A binder for this site on an ATP-dependent DNA ligase has a mixed surface to satisfy. Aliphatic side chains lie among histidines, tyrosines, charged residues and loop backbone, so covering the greasy parts risks taking water away from their polar neighbours. All structures and binding effects here are computed, by evaluating modelled interfaces, and none is measured.

Target sequence: MLEEYEKKRDFAKTSEPPAGGSIKNSDKPVFVVQRHDASHLHYDFRLEIDGVLKSWAVPKQPPKKAGIKRLAIQTEDHPLEYADFEGEIPEGEYGAGKVEIWDKGTFELRKREEKEIVVTLEGGELKGDYVLIRTKYGTEGKGWLFFKKAD

Starting helical minibinder: QKVERFAKYLDEENRPEFIRLVEKAEKGELSEEEVMDLRILFMEIYDNIEDEEEQEQLLAFMDRVLAKHNR

Backbone model:
């Protein structure tokens, strides 16, 4: 689950947390959205599922309104400690640039299937039901559509 | 030909990078950082396409381009 995370990083050079730590203070699973000011600005959406942060890159802030669908690319799982990470990743390292928390909160897992995840987010910016649906053209299921559910 | 068609959905300053990264991807020569850069550019293109059929064509193209880096 975290092998790819560790493979891409040199922990002697980055302040990102290594795998194997734990955050044991949460009664509900957490989500975080991190703004990643890298060579190409993007946002990382992460959900605490199965003891890790399942993670997706998105090109812009997750939408606050229904009717907007973002293409999201699933990336490697992250350790739970990453939900609190803010800092600078040095030039030359994977993901060089500034990481800051844009939104953070808890969620309820409504549905989890191979091609569909539905959550109710309880964050500062993101509230309500959100859907991730895998696209039919994702070779390993990495391409998803991410959107807020209409009421 | 498709690469140039889809590049037009990007700001002009990003078009040469997109084309270059697609060429490297087809040869399996992207670094981990370059794979992410290319994915972000694909996501930006997708966001600017309104036509559903063209969106599907982009996703199929993306799969083909990144085939050597999908694991």
């Amino acid at each position: 689950m975290l092998e790819e995370y560790e493979k891409k990083r040199d922990f002697a050079k980055t302040s990102e947390p290594p795998a194997g730590g734990s955050i044991k203070n949460s009664d509900k699973p957490v989500f975080v959205v991190q703004r990643h000011d890298a060579s190409h600005l993007h946002y990382d959406f992460r959900l605490e599922i199965d003891g890790v942060l399942k993670s997706w890159a998105v090109p812009k802030q997750p939408p606050k309104k229904a009717g907007i669908k973002r293409l999201a690319i699933q990336t490697e799982d992250h350790p739970l400690e990453y939900a609190d990470f803010e800092g600078e990743i040095p030039e030359g390292e994977y993901g060089a640039g500034k990481v800051e928390i844009w939104d953070k909160g808890t969620f309820e897992l409504r549905k989890r299937e191979e091609k569909e995840i539905v959550v109710t987010l309880e964050g500062g910016e993101l509230k309500g039901d959100y859907v991730l649906i895998r696209t039919k053209y994702g070779t390993e299921g990495k391409g998803w559509l991410f959107f807020k559910k209409a009421d | 030909q498709k690469v140039e068609r889809f590049a037009k959905y990007l700001d002009e300053e990003n078009r040469p990078e997109f084309i270059r990264l697609v060429e490297k991807a087809e040869k399996g020569e992207l670094s981990e950082e370059e794979v992410m850069d290319l994915r972000i550019l694909f996501m930006e293109i997708y966001d600017n396409i309104e036509d559903e059929e063209e969106q599907e064509q982009l996703l199929a193209f993306m799969d083909r381009v990144l085939a050597k880096h999908n694991r």

Each mutant is made from the current lead, initially this starting design, and compared with it. Mutations are always in the binder, and target residues are identified as such.

The first mutant has lysine in place of Met62, a helix 4 residue that rests against the target's Ile73. It ranks far lower, and no reliable bound structure emerges. A charged amine is probably costly to bury beside a hydrocarbon side chain.

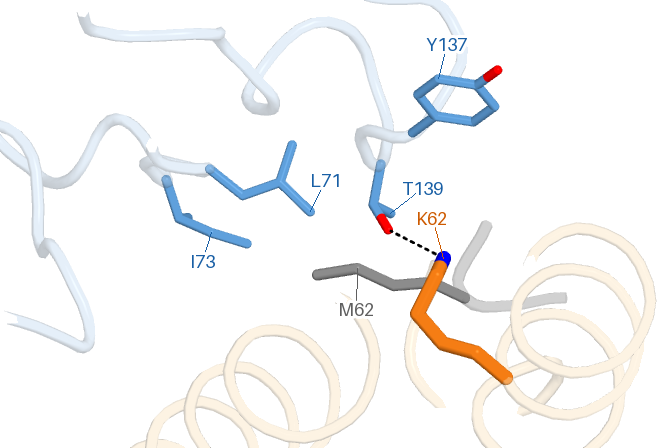
Lysine in place of Met62 near the target's Leu71, Ile73 and Tyr137, with the old side chain gray, the new one orange and target residues blue. Throughout, dashed lines are the polar contacts of just the one model drawn; the description keeps to bonds found in a majority of the models.

Next come aspartate in place of Glu56, which lies against the target's Tyr137, and serine in place of Arg71, whose backbone hydrogen-bonds to the target's Glu140. Predicted binding is about the same, so the lead stays. Asp56 only grazes the tyrosine, and Ser71 bonds to the target's Lys142 instead. A backbone bond needs no particular side chain, which may explain the tolerance at 71.

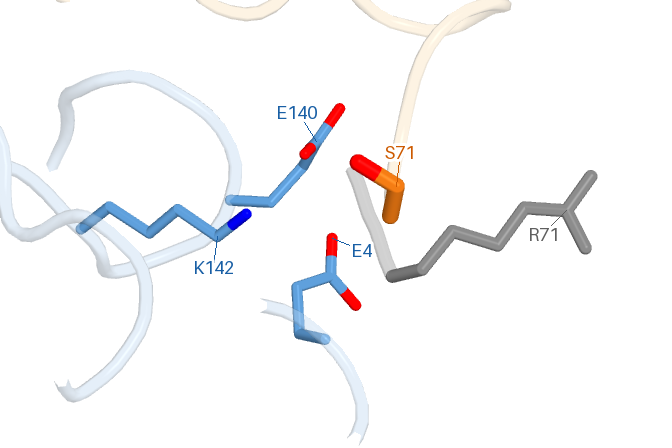
Serine in place of Arg71, with the target's Glu140 and Lys142.

Another mutant has asparagine in place of Ser31, a loop residue without a steady contact, and phenylalanine in place of Tyr46, which packs from helix 3 against the target's Leu71 and Leu145. Predicted affinity increases, and this becomes the current lead. Asn31 stays clear of the target, while Phe46 keeps both leucine contacts. Shedding a hydroxyl plausibly suits this oily patch, though neither mutation is tested alone.

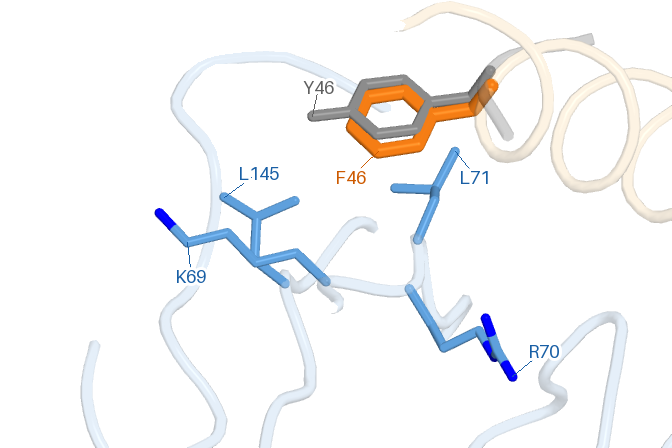
Phenylalanine in place of Tyr46, with the target's Leu71 and Leu145.

Phenylalanine in place of Glu33, which hydrogen-bonds to the backbone of the target's Gly95, is paired with glutamine in place of Arg71, now without a lasting contact. The pair is predicted to be tolerated, without gain, and is set aside. Phe33 lies along the target's Gly92, Glu93 and Tyr94, perhaps trading the hydrogen bond for packing of similar worth. Gln71 finds no partner.

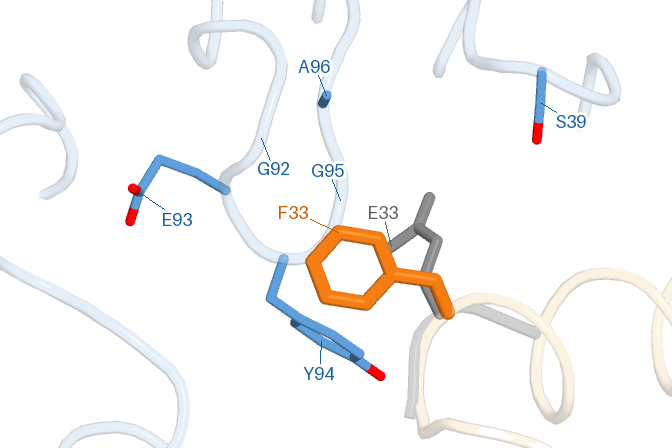
Phenylalanine in place of Glu33, with the target's loop from Gly92 to Ala96.

Helix 2 receives phenylalanine in place of Asn14, which grazes the target's His40, and arginine in place of Glu23, which has no regular partner. The ranking hardly moves, and the lead is retained. Phe14 packs against the histidine, Arg23 stays free, and Glu33 loses its backbone bond, so small effects may cancel.

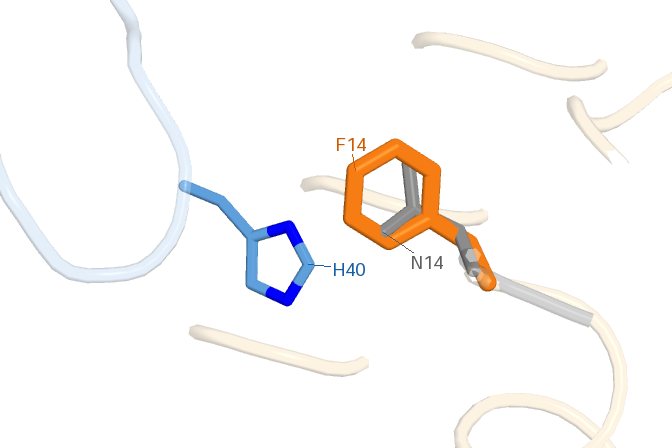
Phenylalanine in place of Asn14, with the target's His40.

In helix 3, histidine goes in place of Asp37, which hydrogen-bonds to the target's Ser39 and touches its His40. Asparagine goes in place of Ile40, which sits against the target's His40 and His42. The combination is predicted to be severely damaging and gives no dependable pose. Disturbing a hydrogen bond and a nonpolar contact together probably undermines this region, but their shares cannot be separated.

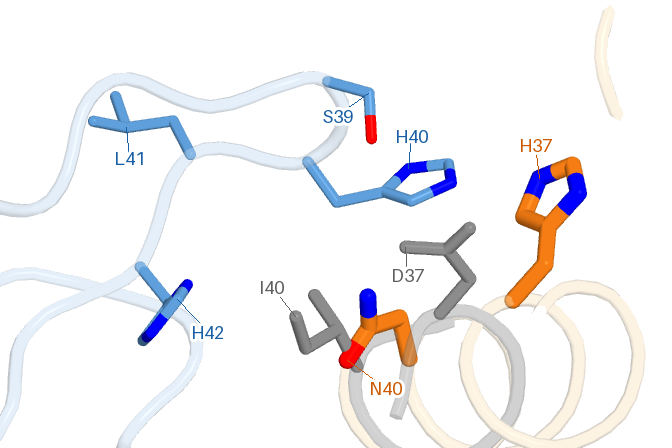
Histidine in place of Asp37 and asparagine in place of Ile40, with the target's Ser39, His40 and His42.

The next mutant has tyrosine in place of Glu32, which forms a salt bridge with the target's Lys8 and touches its Tyr94, and aspartate in place of Arg39, whose positive charge lies near the target's Lys142. Predicted affinity is essentially unchanged, and neither is kept. Tyr32 packs against both former partners, and Asp39 meets the target's Ile73. Relief of repulsion may offset the lost salt bridge, or both may matter little.

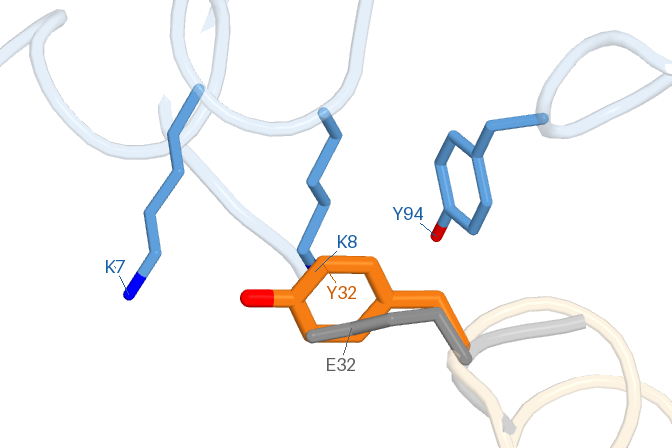
Tyrosine in place of Glu32, with the target's Lys8 and Tyr94.

Asparagine in place of Asp47, which forms salt bridges with the target's Lys60 and Arg70, comes with glycine in place of Leu66, a helix 4 residue touching the target's Thr139. Predicted binding is much weaker, with no trustworthy pose. The mutant removes a charge and introduces a flexible residue that tends to loosen helices, and this comparison cannot tell which matters.

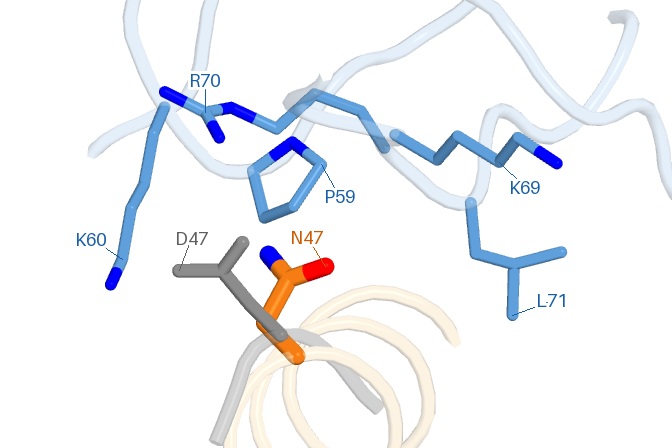
Asparagine in place of Asp47, with the target's Lys60 and Arg70.

Asp63 lies against the target's Tyr137 and hydrogen-bonds to the backbone of its Gly138 and Thr139. Isoleucine goes in place of Asp63, and glutamate in place of the unengaged Arg71. This mutant ranks lower. Ile63 still touches the tyrosine but cannot accept hydrogen bonds, while Glu71 only brushes the target's Lys142. Since earlier mutants tolerated changes at 71, the lost bonds are the likelier cause.

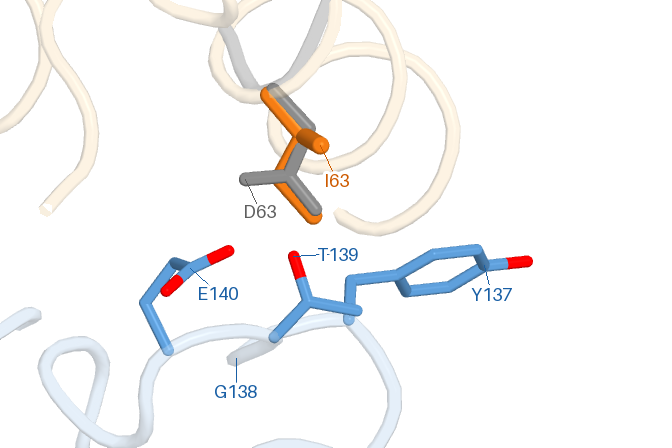
Isoleucine in place of Asp63, with the target's Tyr137, Gly138 and Thr139.

A single mutation puts tyrosine in place of Arg39, the positive residue near the target's Lys142. It is predicted to stabilize the complex and joins the current lead. Tyr39 packs against the target's Ile73 and hydrogen-bonds to its Thr139. Elsewhere, Glu56 gains a bond to the target's Tyr137, while the Glu32 salt bridge and Met62's contact with Ile73 disappear. Aspartate also removed the repulsion in a mutant that gained nothing, so the ring's packing probably contributes.

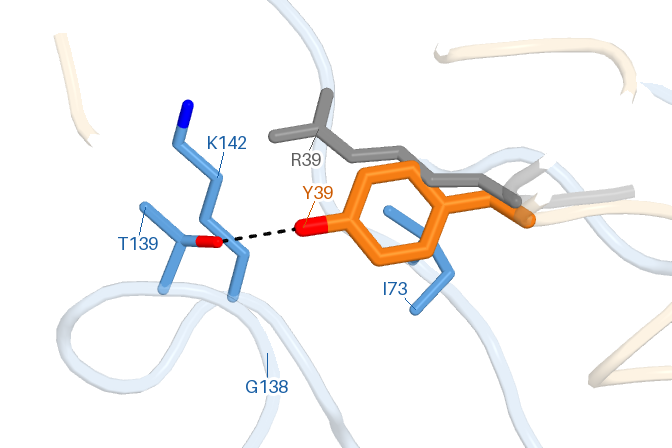
Tyrosine in place of Arg39, with the target's Ile73, Thr139 and Lys142.

Phenylalanine in place of Asn14 now appears alone, where the asparagine again skims the target's His40. The mutation is predicted to be neutral and is not adopted. The ring does settle against the histidine, so an added contact need not improve predicted binding.

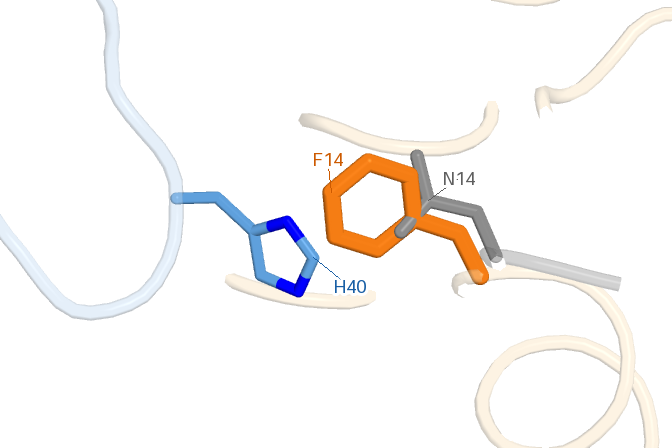
Phenylalanine in place of Asn14, beside the target's His40.

Phenylalanine in place of Ile40, which contacts the target's His40 and His42, is combined with tyrosine in place of Phe46, which contacts the target's Arg70, Leu71 and Leu145. Predicted affinity decreases sharply. Phe40 keeps both histidines and reaches the target's Ala57, but Met43 loses the target's Val58, and Tyr46 touches only the leucines. The bulkier residue at 40 may displace the helix, and the restored hydroxyl may add to the cost.

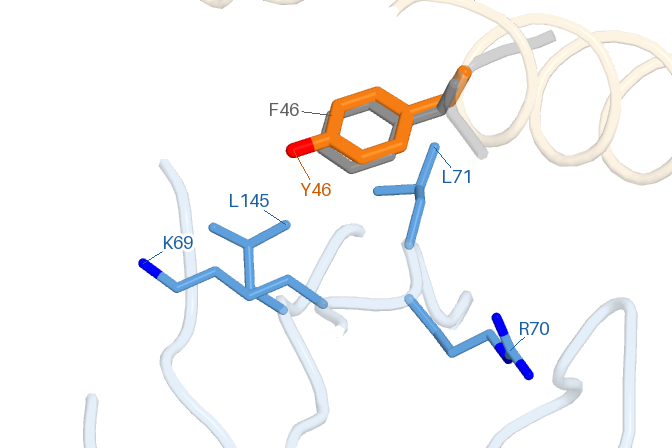
Tyrosine in place of Phe46, with the target's Arg70, Leu71 and Leu145.

Glutamate in place of Tyr39, which engages the target's Ile73 and Thr139, accompanies methionine in place of Asp63, the partner of the target's Tyr137 and the backbone beyond it. Together they are predicted to destabilize the complex. Glu39 still touches Ile73 and Met63 still touches Tyr137, but both positions lose their hydrogen bonds. Either could be responsible, though a nonpolar residue at 63 has now accompanied two losses.

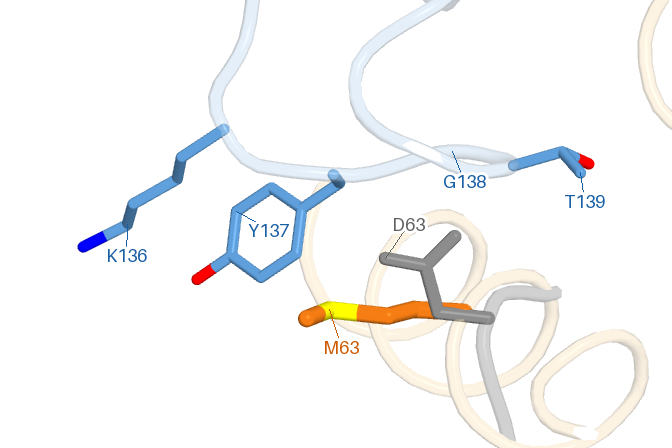
Methionine in place of Asp63, with the target's Tyr137, Gly138 and Thr139.

Asparagine goes in place of both Glu33 and Glu44, which at this stage only brush the target's Ser39 and Pro59, respectively. The pair is predicted to be advantageous and becomes the current lead. Asn33 hydrogen-bonds to the backbone of the target's Glu93 and Gly95 and lies against its Tyr94, and the Glu32 salt bridge returns. Asn44 makes only glancing contacts. An amide can both donate and accept hydrogen bonds, making Asn33 the more plausible contributor, although it is not isolated.

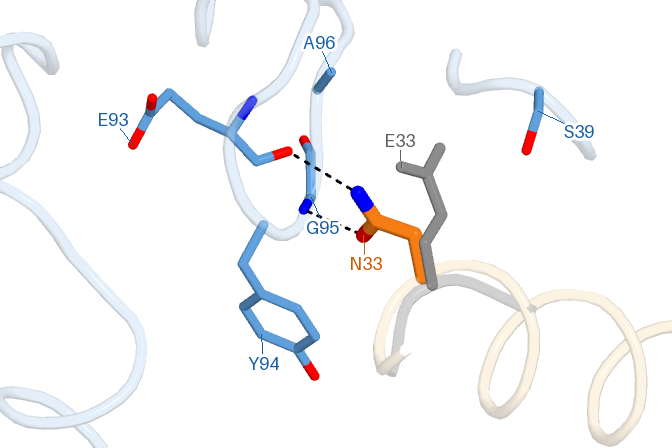
Asparagine in place of Glu33, with the target's Glu93, Tyr94 and Gly95.

The following mutant has only alanine in place of Asp47, the salt-bridge partner of the target's Lys60 and Arg70. It ranks level with the lead, which is retained. Ala47 scarcely reaches Lys60, while Phe46 picks up contact with Arg70. These salt bridges appear dispensable, perhaps because water competes for the charges. That shifts suspicion for the earlier large loss toward Gly66, without clearing Asn47.

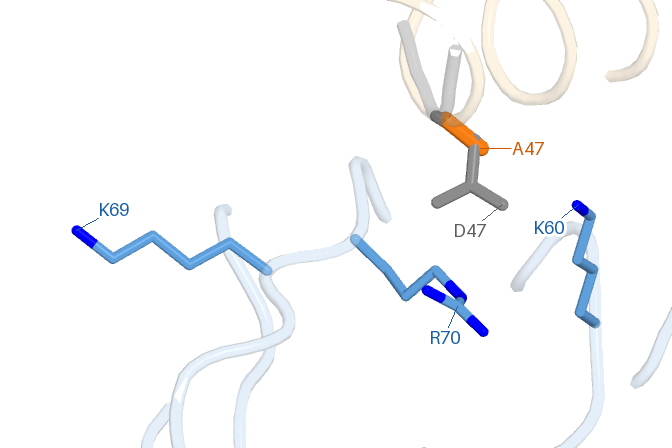
Alanine in place of Asp47, with the target's Lys60 and Arg70.

Leu66 and Asn70 now both touch the target's Thr139 only lightly. With alanine in place of Leu66 and phenylalanine in place of Asn70, predicted binding holds steady, and the lead stays. Phe70 rests on the target's Glu140, which Ala66 grazes, while Tyr39 and Asp63 each lose a hydrogen bond. The leucine seems unnecessary when a helix-favouring residue replaces it.

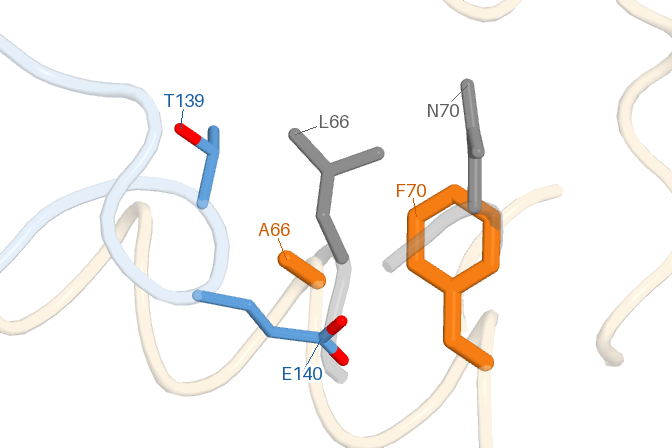
Alanine in place of Leu66 and phenylalanine in place of Asn70, with the old binder overlaid on the new pose beside the target's Thr139 and Glu140.

Aspartate in place of Asn33, which bonds to the backbone of the target's Glu93 and Gly95, is paired with alanine in place of the salt-bridging Asp47. Predicted binding is weaker. Asp33 keeps the Gly95 bond and touches the target's Tyr94, but loses the Glu93 bond. Because Ala47 alone was neutral, Asp33 is the likely cause: it has no side-chain donor and brings negative charge near a glutamate.

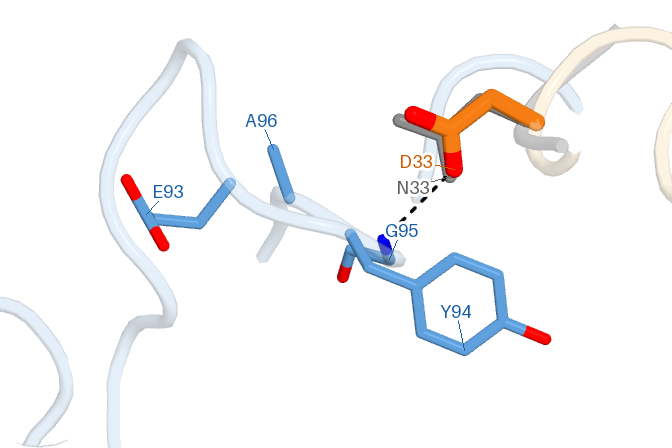
Aspartate in place of Asn33, with the target's Glu93, Tyr94 and Gly95.

Proline in place of Glu32, partner of the target's Lys8 and Tyr94, comes with phenylalanine in place of Tyr39, partner of the target's Ile73 and Thr139. The mutant ranks about equal and is not carried forward. Pro32 retains Tyr94 and Phe39 retains Ile73, while the salt bridge and hydrogen bond vanish. The ring at 39 therefore seems to matter more than its hydroxyl.

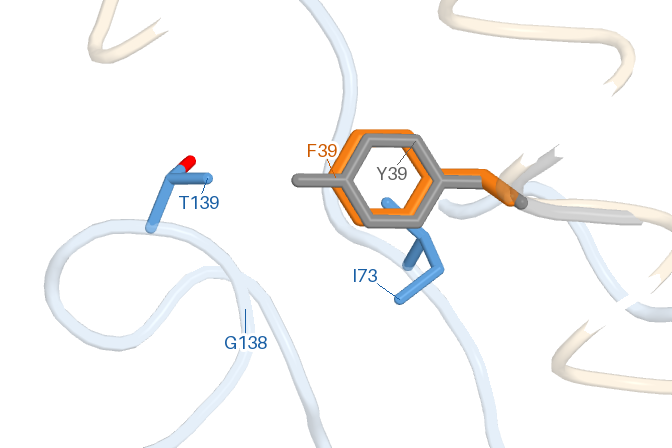
Phenylalanine in place of Tyr39, with the target's Ile73 and Thr139.

The best design overall carries Asn31, Asn33, Tyr39, Asn44 and Phe46. It ranks far higher than the start, and its interface is predicted with confidence.

Final sequence: QKVERFAKYLDEENRPEFIRLVEKAEKGELNENEVMDLYILFMNIFDNIEDEEEQEQLLAFMDRVLAKHNR

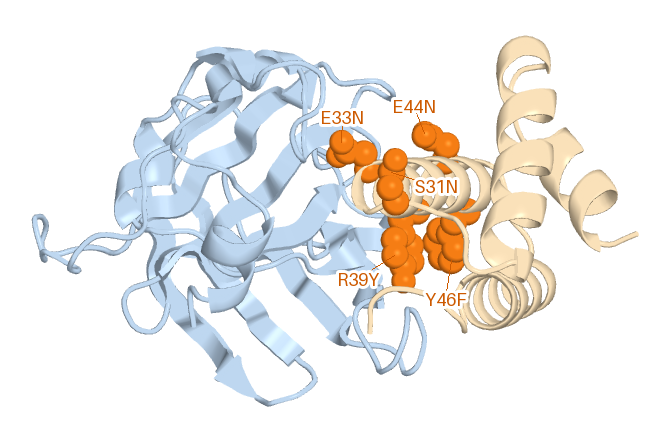
The final complex, with the target pale blue, the binder pale orange and the side chains that differ from the start as orange spheres.

The predictions favor a largely nonpolar centre on helix 3: an aromatic ring at 39 against the target's Ile73, isoleucine at 40 against its His40 and His42, and phenylalanine at 46 against its Leu71 and Leu145. Met43 and Leu59 also pack against the target's Leu71, though neither is varied. Around this centre, they favor short polar side chains that meet target loops: Asn33 at the backbone of Glu93 and Gly95, Asp63 at the backbone of Gly138 and Thr139, and probably Asp37 at Ser39.

The salt bridges from binder positions 32 and 47 appear optional, and extra rings at 14 and 70 bring no predicted gain. The predictions argue against lysine at 62 and aspartate at 33. On the less certain evidence of paired mutations, they also disfavor nonpolar residues at 63, polar or bulkier residues at 40, and glycine at 66.